Side-chain replacements in an antibody Fv against a pseudomurein-binding protein

Target, a pseudomurein-binding protein from Methanobacteriales (possibly one domain of it): MESLTLEQYRKMVKKVLEFKRLNGDLPDYAVVDGCRIYKKEYIDMIERVNKFFLQMGRNPESVDILPLDDVPVVEKVLIH

Starting Fv: VH: QVQLQESGPGLVKPSETLSLTCTVSGFSADDYSVHWVRQAPGKGLEWLGVILLVDITIYNTPFTSRLTISVDTSKNQFSLKLSSVTAADTAVYYCARLEDGALDHWGQGTLVTVSS VL: EIVLTQSPDFQSVTPKEKVTITCRASQSVGNKLHWYQQKPDQSPKLLIKHASESVSGIPSRFSGSGSGTDFTLTINSLEAEDAATYYCQQNNGILLTFGQGTKLEIK

Backbone model:
């Protein structure tokens, strides 16, 4: 799976946030429709969607799953 | 056709919680970000915050400990709560839709006065 | 935080004159700078988006220019109804910020 639809993205974020609420930490991965999305990947996706939403004001149609460089950038506002 | 309307009590006592609702029509609360902005009498515009996709919020720095923004998409409503208010929180409160980077539609605003 | 500084704070102007209002950003915002008009007891109204893009329903006498850190709103032939306070706003950062406002009054 190279991208998520908006519906799949919402499912992914809900799972990540519920896991954090219950366990106090982010999950190592989230599973959405049989696809495993690892922490570096879903953090990058969340940061890109939030920036898009802040800048455009509307929902994206889909969200690409992109591999990250060696040092991921974490959006503190999103995860805290 | 796109409309936003703020509502809530016009008078709030110091130390209490200010609570406002923004009802939107002509678009779904699910599809666009709605931002809260306030303006003290005779002063400029001050951005308060926004709720993002899947209920993640961003608040302006002075308000991070007192502000709660939420959305009820089934009612097409956004809500704002500001706790521990003082006279400094007296202002006209607006909700506005962000589209293509700009706040293209604003509510009419509601004056909230913080007084004993 | 990106600080927007407008100039002047206040200007008394004569009808039919050309008026310019400036907005300076503390760091580059690219073209993510927008202008609003606010008349007394009214909500702000979007005038110009992305520094220079026109907005439907706005008179053509309003125009914007600039990029990066220095921006200008121009009213080419001022009309009495243009007496208002004007604000710039940026959305390049996570936090949206407004300029302090420029009030125009008619002489």
């Amino acid at each position: 799976m190279e991208s998520l639809t908006l519906e799949q993205y919402r499912k992914m974020v809900k799972k990540v946030l519920e896991f954090k609420r219950l366990n106090g930490d982010l999950p190592d991965y989230a599973v959405v429709d049989g696809c495993r999305i690892y922490k570096k990947e879903y953090i990058d996706m969340i940061e890109r969607v939030n920036k898009f939403f802040l800048q455009m004001g509307r929902n994206p149609e889909s969200v690409d799953i992109l591999p990250l460089d060696d040092v991921p950038v974490v959006e503190k506002v999103l995860i805290h | 056709q796109v409309q936003l309307q703020e509502s809530g009590p016009g008078l709030v006592k110091p130390s209490e919680t200010l609570s406002l609702t923004c009802t939107v029509s002509g678009f779904s609360a699910d599809d666009y970000s709605v931002h809260w902005v306030r303006q003290a009498p005779g002063k400029g515009l001050e951005w308060l915050g926004v709720i993002l996709l899947v209920d993640i919020t961003i608040y302006n720095t002075p308000f991070t400990s007192r502000l709660t923004i939420s959305v009820d998409t089934s009612k097409n409503q956004f809500s704002l709560k500001l706790s521990s208010v003082t006279a400094a929180d007296t202002a006209v409160y607006y909700c506005a839709r962000l589209e293509d980077g700009a706040l293209d539609h604003w509510g009419q605003g509601t004056l909230v006065t913080v007084s004993s | 935080e990106i600080v927007l500084t407008q100039s002047p704070d206040f200007q008394s102007v004569t009808p039919k004159e050309k008026v310019t209002i400036t907005c300076r950003a503390s760091q580059s915002v690219g073209n993510k700078l927008h202008w609003y008009q606010q008349k007394p007891d009214q909500s702000p109204k979007l005038l110009i988006k992305h520094a220079s893009e026109s907005v439907s329903g706005i008179p053509s006498r309003f125009s914007g220019s600039g990029s990066g850190t220095d921006f200008t709103l121009t009213i080419n032939s001022l009309e009495a109804e243009d007496a208002a306070t004007y604000y710039c706003q940026q959305n390049n950062g996570i936090l949206l910020t407004f300029g302090q406002g420029t009030k125009l009054e008619i002489k």

The modelled site comprised the target's helical residues Tyr9, Arg10, Val13, Leu17, Val49, Asn50 and Phe53 through Met56, along with loop residues Gly57, Arg58 and Asn59. Binder residues are marked heavy or light, and unmarked residues belong to the target. Numbering is sequential along each chain and follows no antibody scheme.

All structures and outcomes were computed, so a prediction rather than an assay decided how each variant fared. Each variant was made from and compared with the template, the best design up to that point.

The first variant combined heavy L52G with light N92E. Heavy Leu52 had rested against Asn50, Phe53 and Leu54, while light Asn92 only grazed Gln55. The prediction was essentially unchanged, and the starting design remained the template. Heavy Gly52 kept faint contact with the same residues, as did light Glu92. Heavy Val50 now met Leu54 and heavy Ile56 met Asn50, which may have made up for the missing leucine.

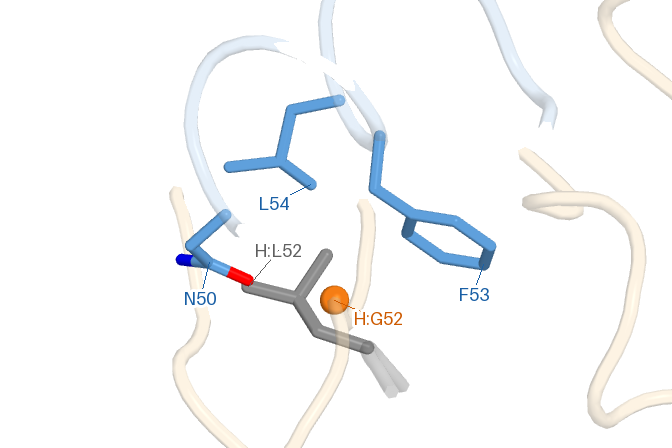
Heavy L52G beside Asn50, Phe53 and Leu54, with the old side chain gray, the new one orange and target residues blue. In every panel, a dashed line is a polar contact in that particular model; only those that persist from model to model count as bonds in the text.

Heavy S33A replaced a serine that lay against Phe53 and shared a backbone hydrogen bond with Gly57. The result was a predicted gain, and this variant became the template. The alanine kept both interactions and also fitted against Gly57. A small nonpolar methyl group probably suited the space beside the aromatic ring better than a side chain carrying a hydroxyl.

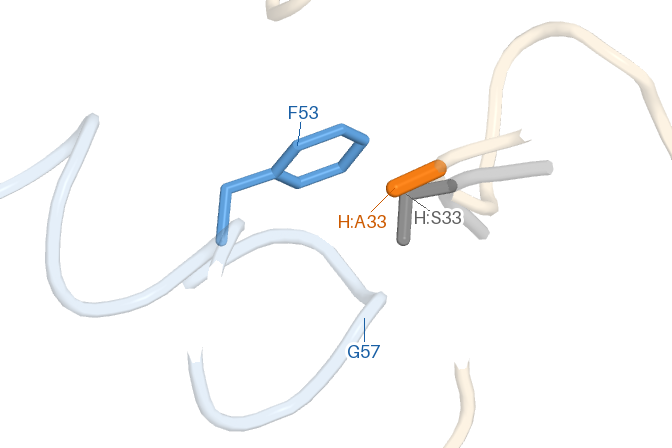
Heavy S33A with Phe53 and Gly57.

Heavy E99R and light N91H came together. Heavy Glu99 had only brushed Met56, and light Asn91 had marginal contact with Leu54 and Gln55. The pair came out behind in the prediction and was dropped. Light His91 settled against Leu54, heavy Arg99 stayed at the fringe of Met56, and heavy Val54 traded Arg10 and Lys14 for Leu17. These contacts did not clearly explain the loss.

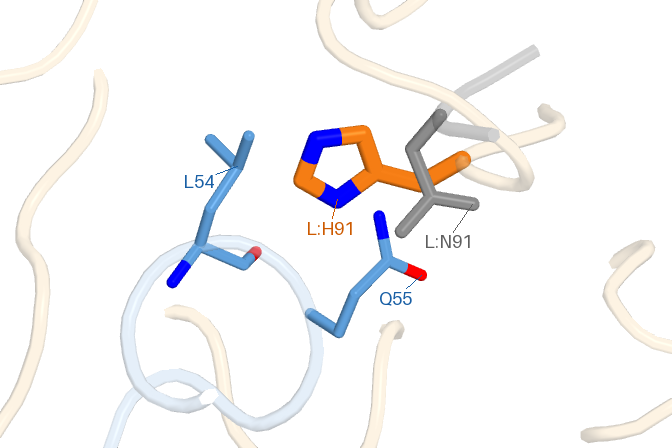
Light N91H with Leu54 and Gln55.

Heavy A33Q put glutamine in place of the alanine lying against Phe53 and Gly57. It was predicted to impair binding severely. The Fv could no longer be placed reliably on the target, plausibly because a long side chain had no room where the two backbones met.

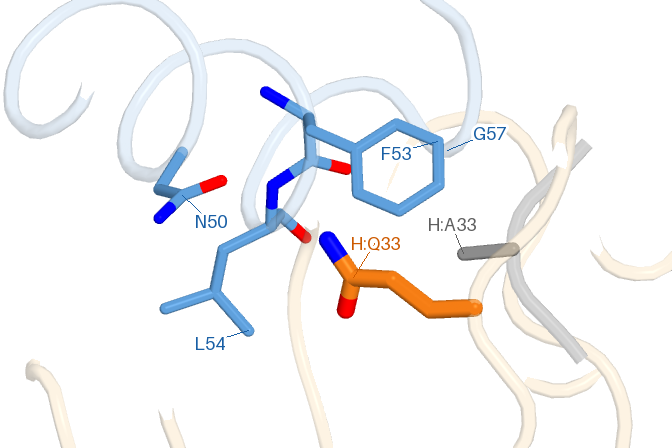
Heavy A33Q among Asn50, Phe53, Leu54 and Gly57.

Heavy A33T tried threonine at the same contact with Phe53 and Gly57. A large predicted loss followed, with no dependable structure of the complex. Threonine is short, but it branches right beside the backbone and may have crowded the hydrogen bond to Gly57.

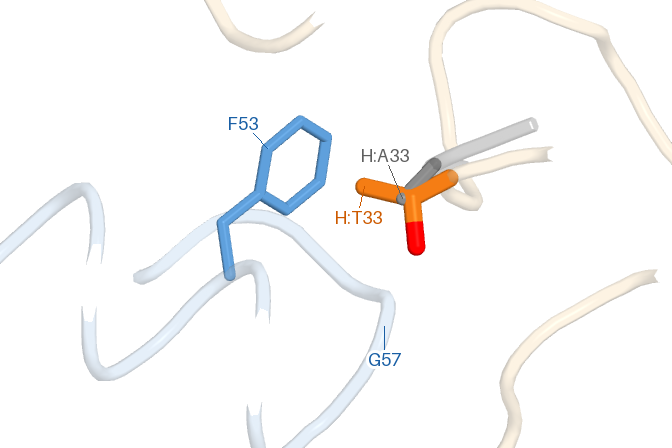
Heavy A33T with Phe53 and Gly57.

The next variant paired heavy A33N with heavy D100G, changing the alanine beside Phe53 and Gly57 and an aspartate whose backbone bonded to that of Met56. It fell behind the template in the prediction. The binding geometry was uncertain, and this variant alone could not separate the two effects.

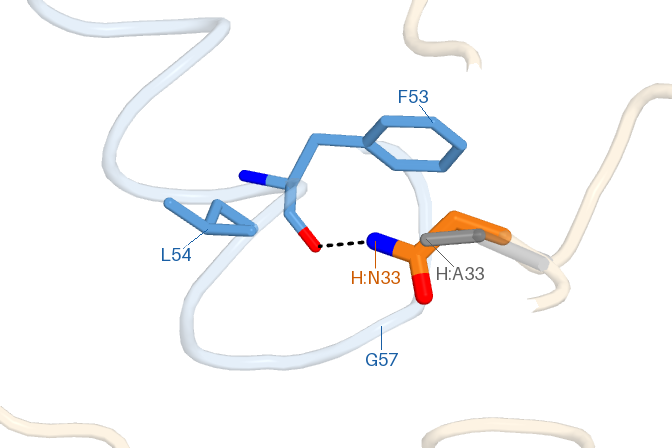
Heavy A33N, from the paired variant, with Phe53, Leu54 and Gly57.

Heavy A33N was then made alone, again at the Phe53 and Gly57 contact. It gave a predicted loss and left the complex poorly defined. Asparagine was therefore enough to do harm, consistent with a tight size limit, and the template kept heavy Ala33.

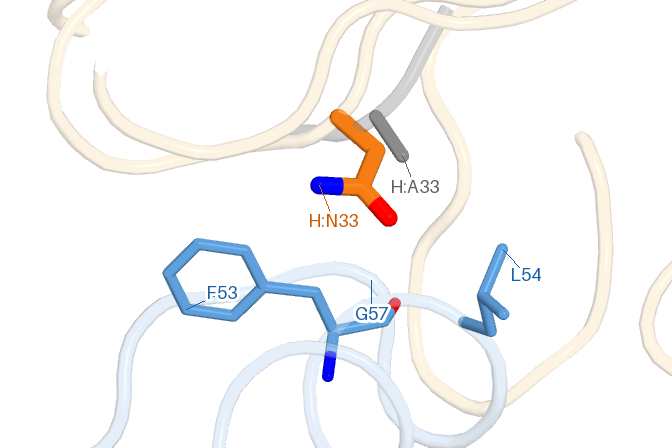
Heavy A33N alone, with Phe53, Leu54 and Gly57.

Heavy H35S, V54M and L98Y were introduced together. Heavy His35 had skimmed Leu54, heavy Val54 had lain against Arg10, Val13 and Lys14, and heavy Leu98 had loosely bordered Phe53 through Gly57. The variant came out far behind in the prediction and was discarded. With no trustworthy arrangement to inspect, the loss could not be traced to any one replacement.

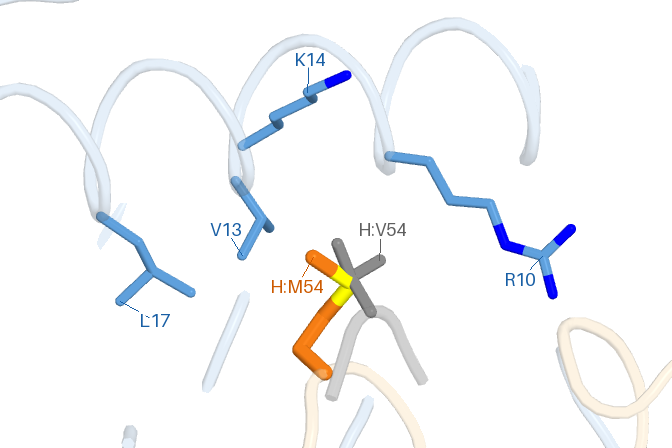
Heavy V54M with Arg10, Val13, Lys14 and Leu17.

Light N92Y replaced an asparagine in glancing contact with Gln55. The prediction stayed level, and the replacement was not kept. Tyrosine made equally little contact, as glutamate had earlier, suggesting that this side chain sat too far out to matter much.

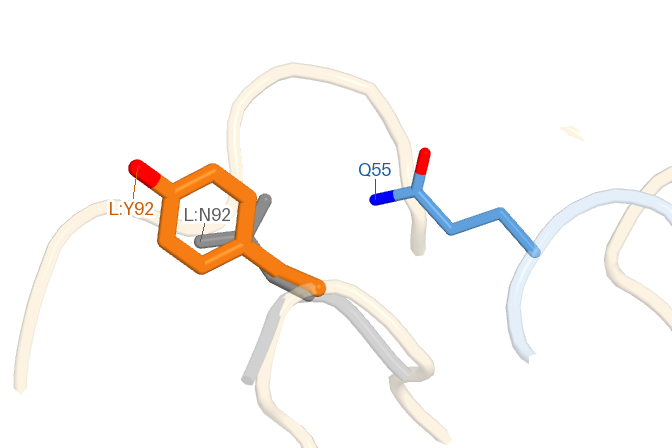
Light N92Y beside Gln55.

Heavy V54L was combined with light K32F and L95P. Heavy Val54 had touched Arg10, Val13 and Lys14, light Lys32 had just reached Gln55, and light Leu95 had no consistent partner. The set was predicted to impair binding and was left behind. The Fv shifted, taking heavy Leu54 to Tyr42 and Ile46 and light Phe32 to Met56, while light Pro95 stayed clear. Heavy Asp30 lost its bonds to Arg10 and Asn59, and heavy Ala33 lost its bond to Gly57. Losing those anchors probably outweighed the new hydrophobic contacts.

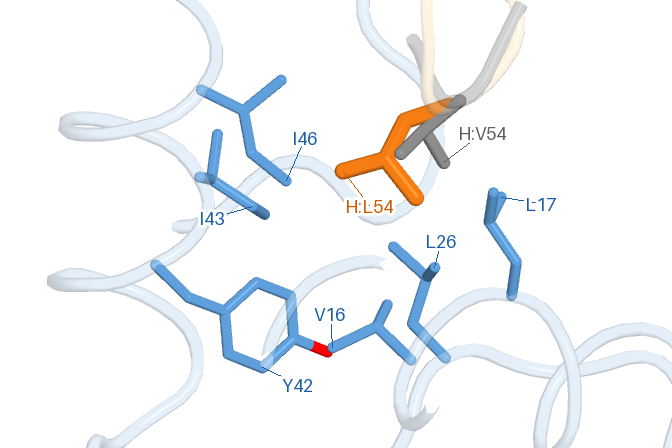
Heavy V54L with Leu17, Tyr42, Ile46 and nearby residues, the old binder laid onto the new pose.

Heavy V54Y exchanged the valine against Arg10, Val13 and Lys14 for tyrosine. It came out ahead in the prediction and was carried forward. The tyrosine lay on Val13 and Leu17, heavy Leu53 gained a backbone hydrogen bond to Asn50, and the salt bridge with Arg10 passed from heavy Asp30 to heavy Asp31. A broad ring likely covered this hydrophobic helix face better than valine could.

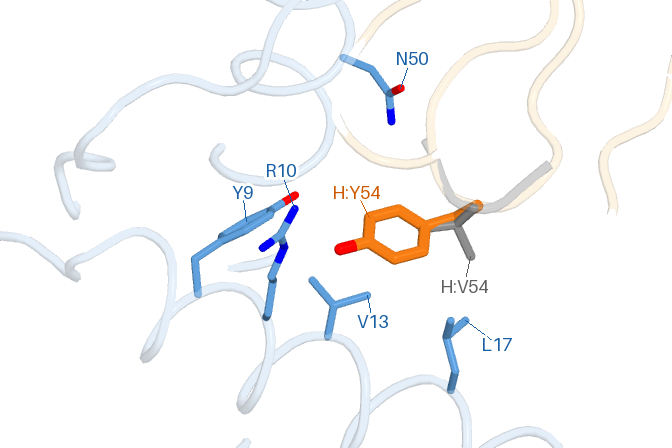
Heavy V54Y with Tyr9, Arg10, Val13, Leu17 and Asn50, the old binder laid onto the new pose.

Light L96W changed a leucine with no lasting target contact. The predicted loss was large, and no reliable complex emerged. This part of an Fv usually lies between the heavy and light domains, so tryptophan may have disturbed the support for the binding loops.

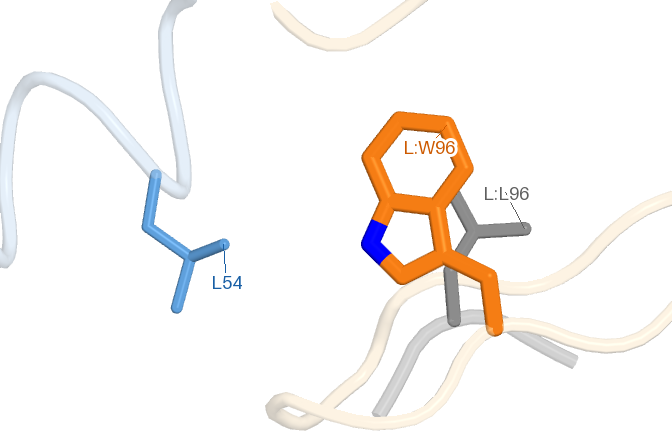
Light L96W with Leu54.

Heavy E99R, on its own, reversed the charge of a glutamate that formed a salt bridge with Arg58 in the current template. Predicted binding fell sharply, and the placement of the Fv became uncertain. Removing the acidic partner of Arg58 while adding a positive charge nearby was a likely cause.

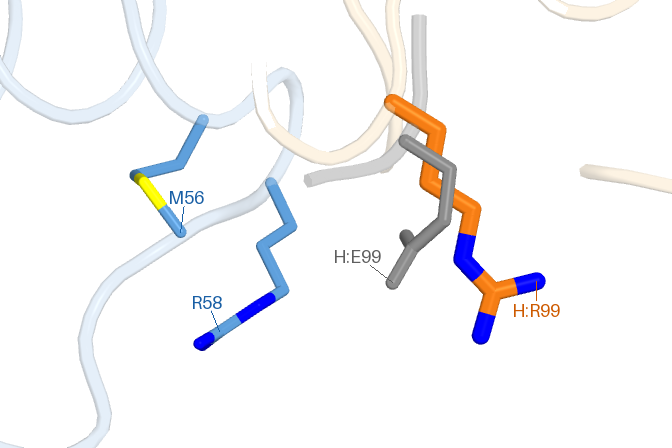
Heavy E99R with Met56 and Arg58.

Heavy L98F was paired with light N91H. The leucine had rested on Gly57, and the asparagine had hydrogen-bonded to the backbone of Gln55. This variant trailed far behind in the prediction and yielded no credible binding mode. Crowding by the phenyl ring was one possibility, though the two replacements were not separated here.

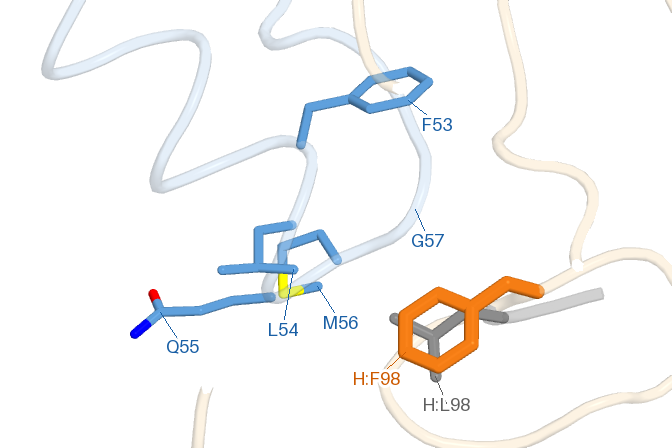
Heavy L98F, from the paired variant, beside Phe53 through Gly57.

Heavy D30E and E99R were made with light N91H. Heavy Asp30 had bonded through its backbone to Asn59, heavy Glu99 had paired with Arg58, and light Asn91 had bonded to the Gln55 backbone. Together they gave a predicted gain, and all three entered the template. Heavy Glu30 lightly touched Arg10, Phe53 and Asn59, heavy Arg99 grazed Met56, and light His91 lay against Leu54. Heavy Asp100 took over the salt bridge with Arg58, heavy Leu98 reached Met56, and the light Gly93 backbone bonded to Gln55, although the backbone bonds from heavy Leu53 and heavy Gly101 disappeared.

The new partner for Arg58 may have made heavy Arg99 tolerable. Heavy E99R with light N91H had lost earlier, without heavy Tyr54 or heavy Glu30, so the effect appeared to depend on context, and no single replacement could be credited.

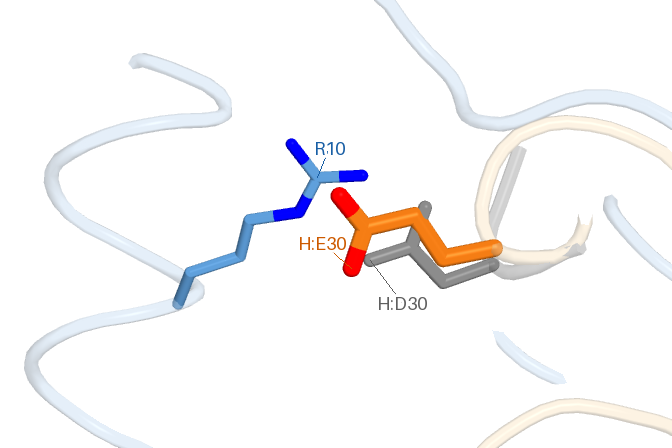
Heavy D30E beside Arg10.

Heavy L98F was next made alone, replacing a leucine that now contacted Met56 and Gly57. It brought a large predicted loss and an unresolved complex. Every variant with an aromatic residue here had fared similarly, which pointed to too little room for a rigid ring.

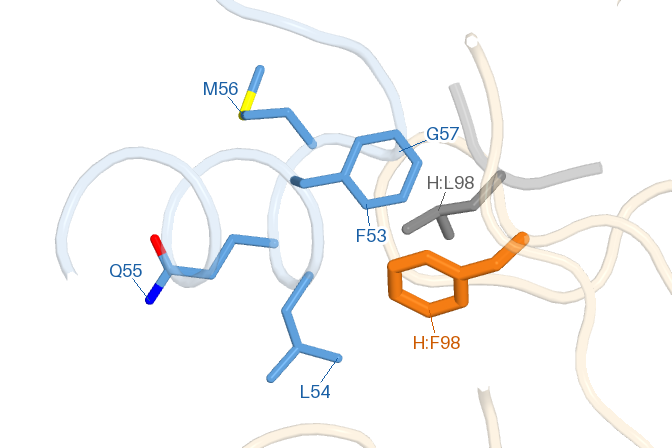
Heavy L98F alone, beside Phe53 through Gly57.

Heavy L103F accompanied light I94T. The leucine had no regular contact with the target, while the isoleucine leaned on Leu54. The pair was predicted to improve binding and became the template. Light Thr94 still met Leu54, and heavy Phe103 remained off the target. Backbone hydrogen bonds returned from heavy Leu53 to Asn50 and from heavy Gly101 to Gln55, while heavy Leu98 left Met56. An indirect adjustment of the loops seemed likely, and either replacement could have caused it.

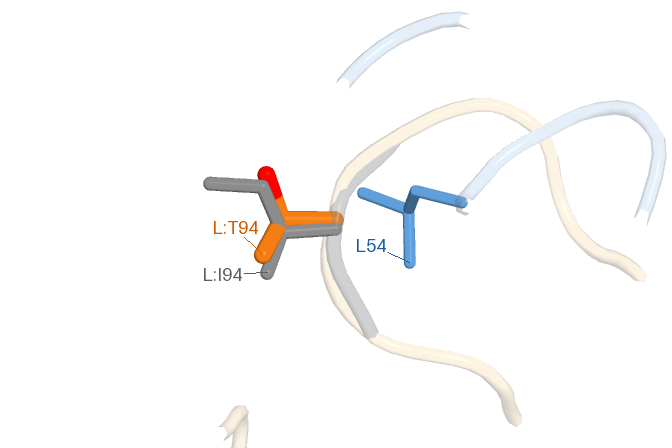
Light I94T beside Leu54.

Heavy G101M added a side chain to a glycine whose backbone bonded to that of Gln55. It came out behind in the prediction and was not kept. Methionine preserved the bond and pressed against Gln55 and Met56, and light His91 gained contacts with Gln55 and the Leu54 backbone. The added contacts did not explain the loss; perhaps the loop needed a backbone shape that glycine adopts more easily.

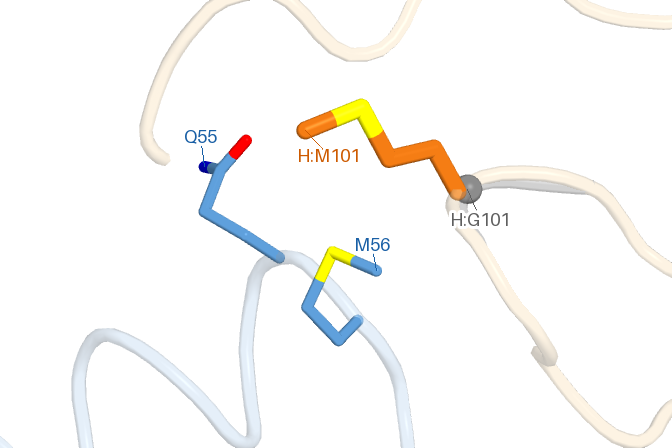
Heavy G101M with Gln55 and Met56.

The best design overall carried heavy D30E, S33A, V54Y, E99R and L103F with light N91H and I94T. It came out far ahead of the starting Fv in the prediction, with a confidently modelled interface.

Final Fv: VH: QVQLQESGPGLVKPSETLSLTCTVSGFSAEDYAVHWVRQAPGKGLEWLGVILLYDITIYNTPFTSRLTISVDTSKNQFSLKLSSVTAADTAVYYCARLRDGAFDHWGQGTLVTVSS VL: EIVLTQSPDFQSVTPKEKVTITCRASQSVGNKLHWYQQKPDQSPKLLIKHASESVSGIPSRFSGSGSGTDFTLTINSLEAEDAATYYCQQHNGTLLTFGQGTKLEIK

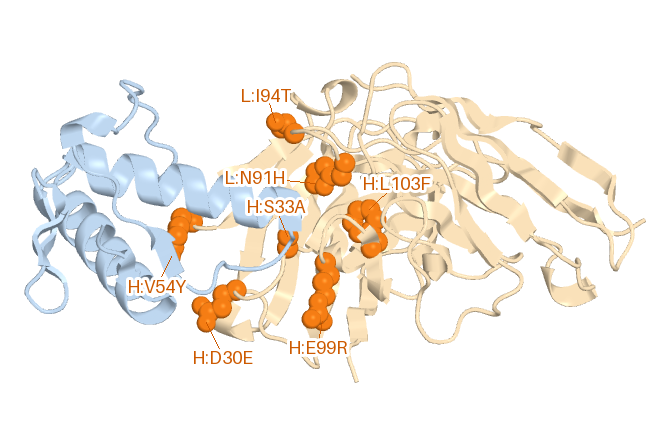
The final complex, with the target pale blue, the binder pale orange and side chains that differ from the start as orange spheres.

Against this target, the predictions favored close backbone pairing from Gln55 to Asn59. Heavy Gly101 and light Gly93 bonded to Gln55, heavy Asp100 to Met56, heavy Ala33 to Gly57, and heavy Glu30 to Asn59. Compact residues did best beside this stretch, namely alanine at heavy 33, glycine at heavy 101 and leucine rather than an aromatic at heavy 98. A ring was favored at heavy 54, where tyrosine covered Val13 and Leu17. Heavy Leu52, heavy Leu53, heavy Ile58, light His91 and light Thr94 surrounded the hydrophobic Phe53 and Leu54, while heavy Asp31 and heavy Asp100 supplied acidic partners for Arg10 and Arg58.

The predictions argued against side chains larger than serine at heavy 33, rings at heavy 98, methionine at heavy 101 and tryptophan at light 96. They also disfavored arginine at heavy 99, except in a combination where another acidic residue paired with Arg58.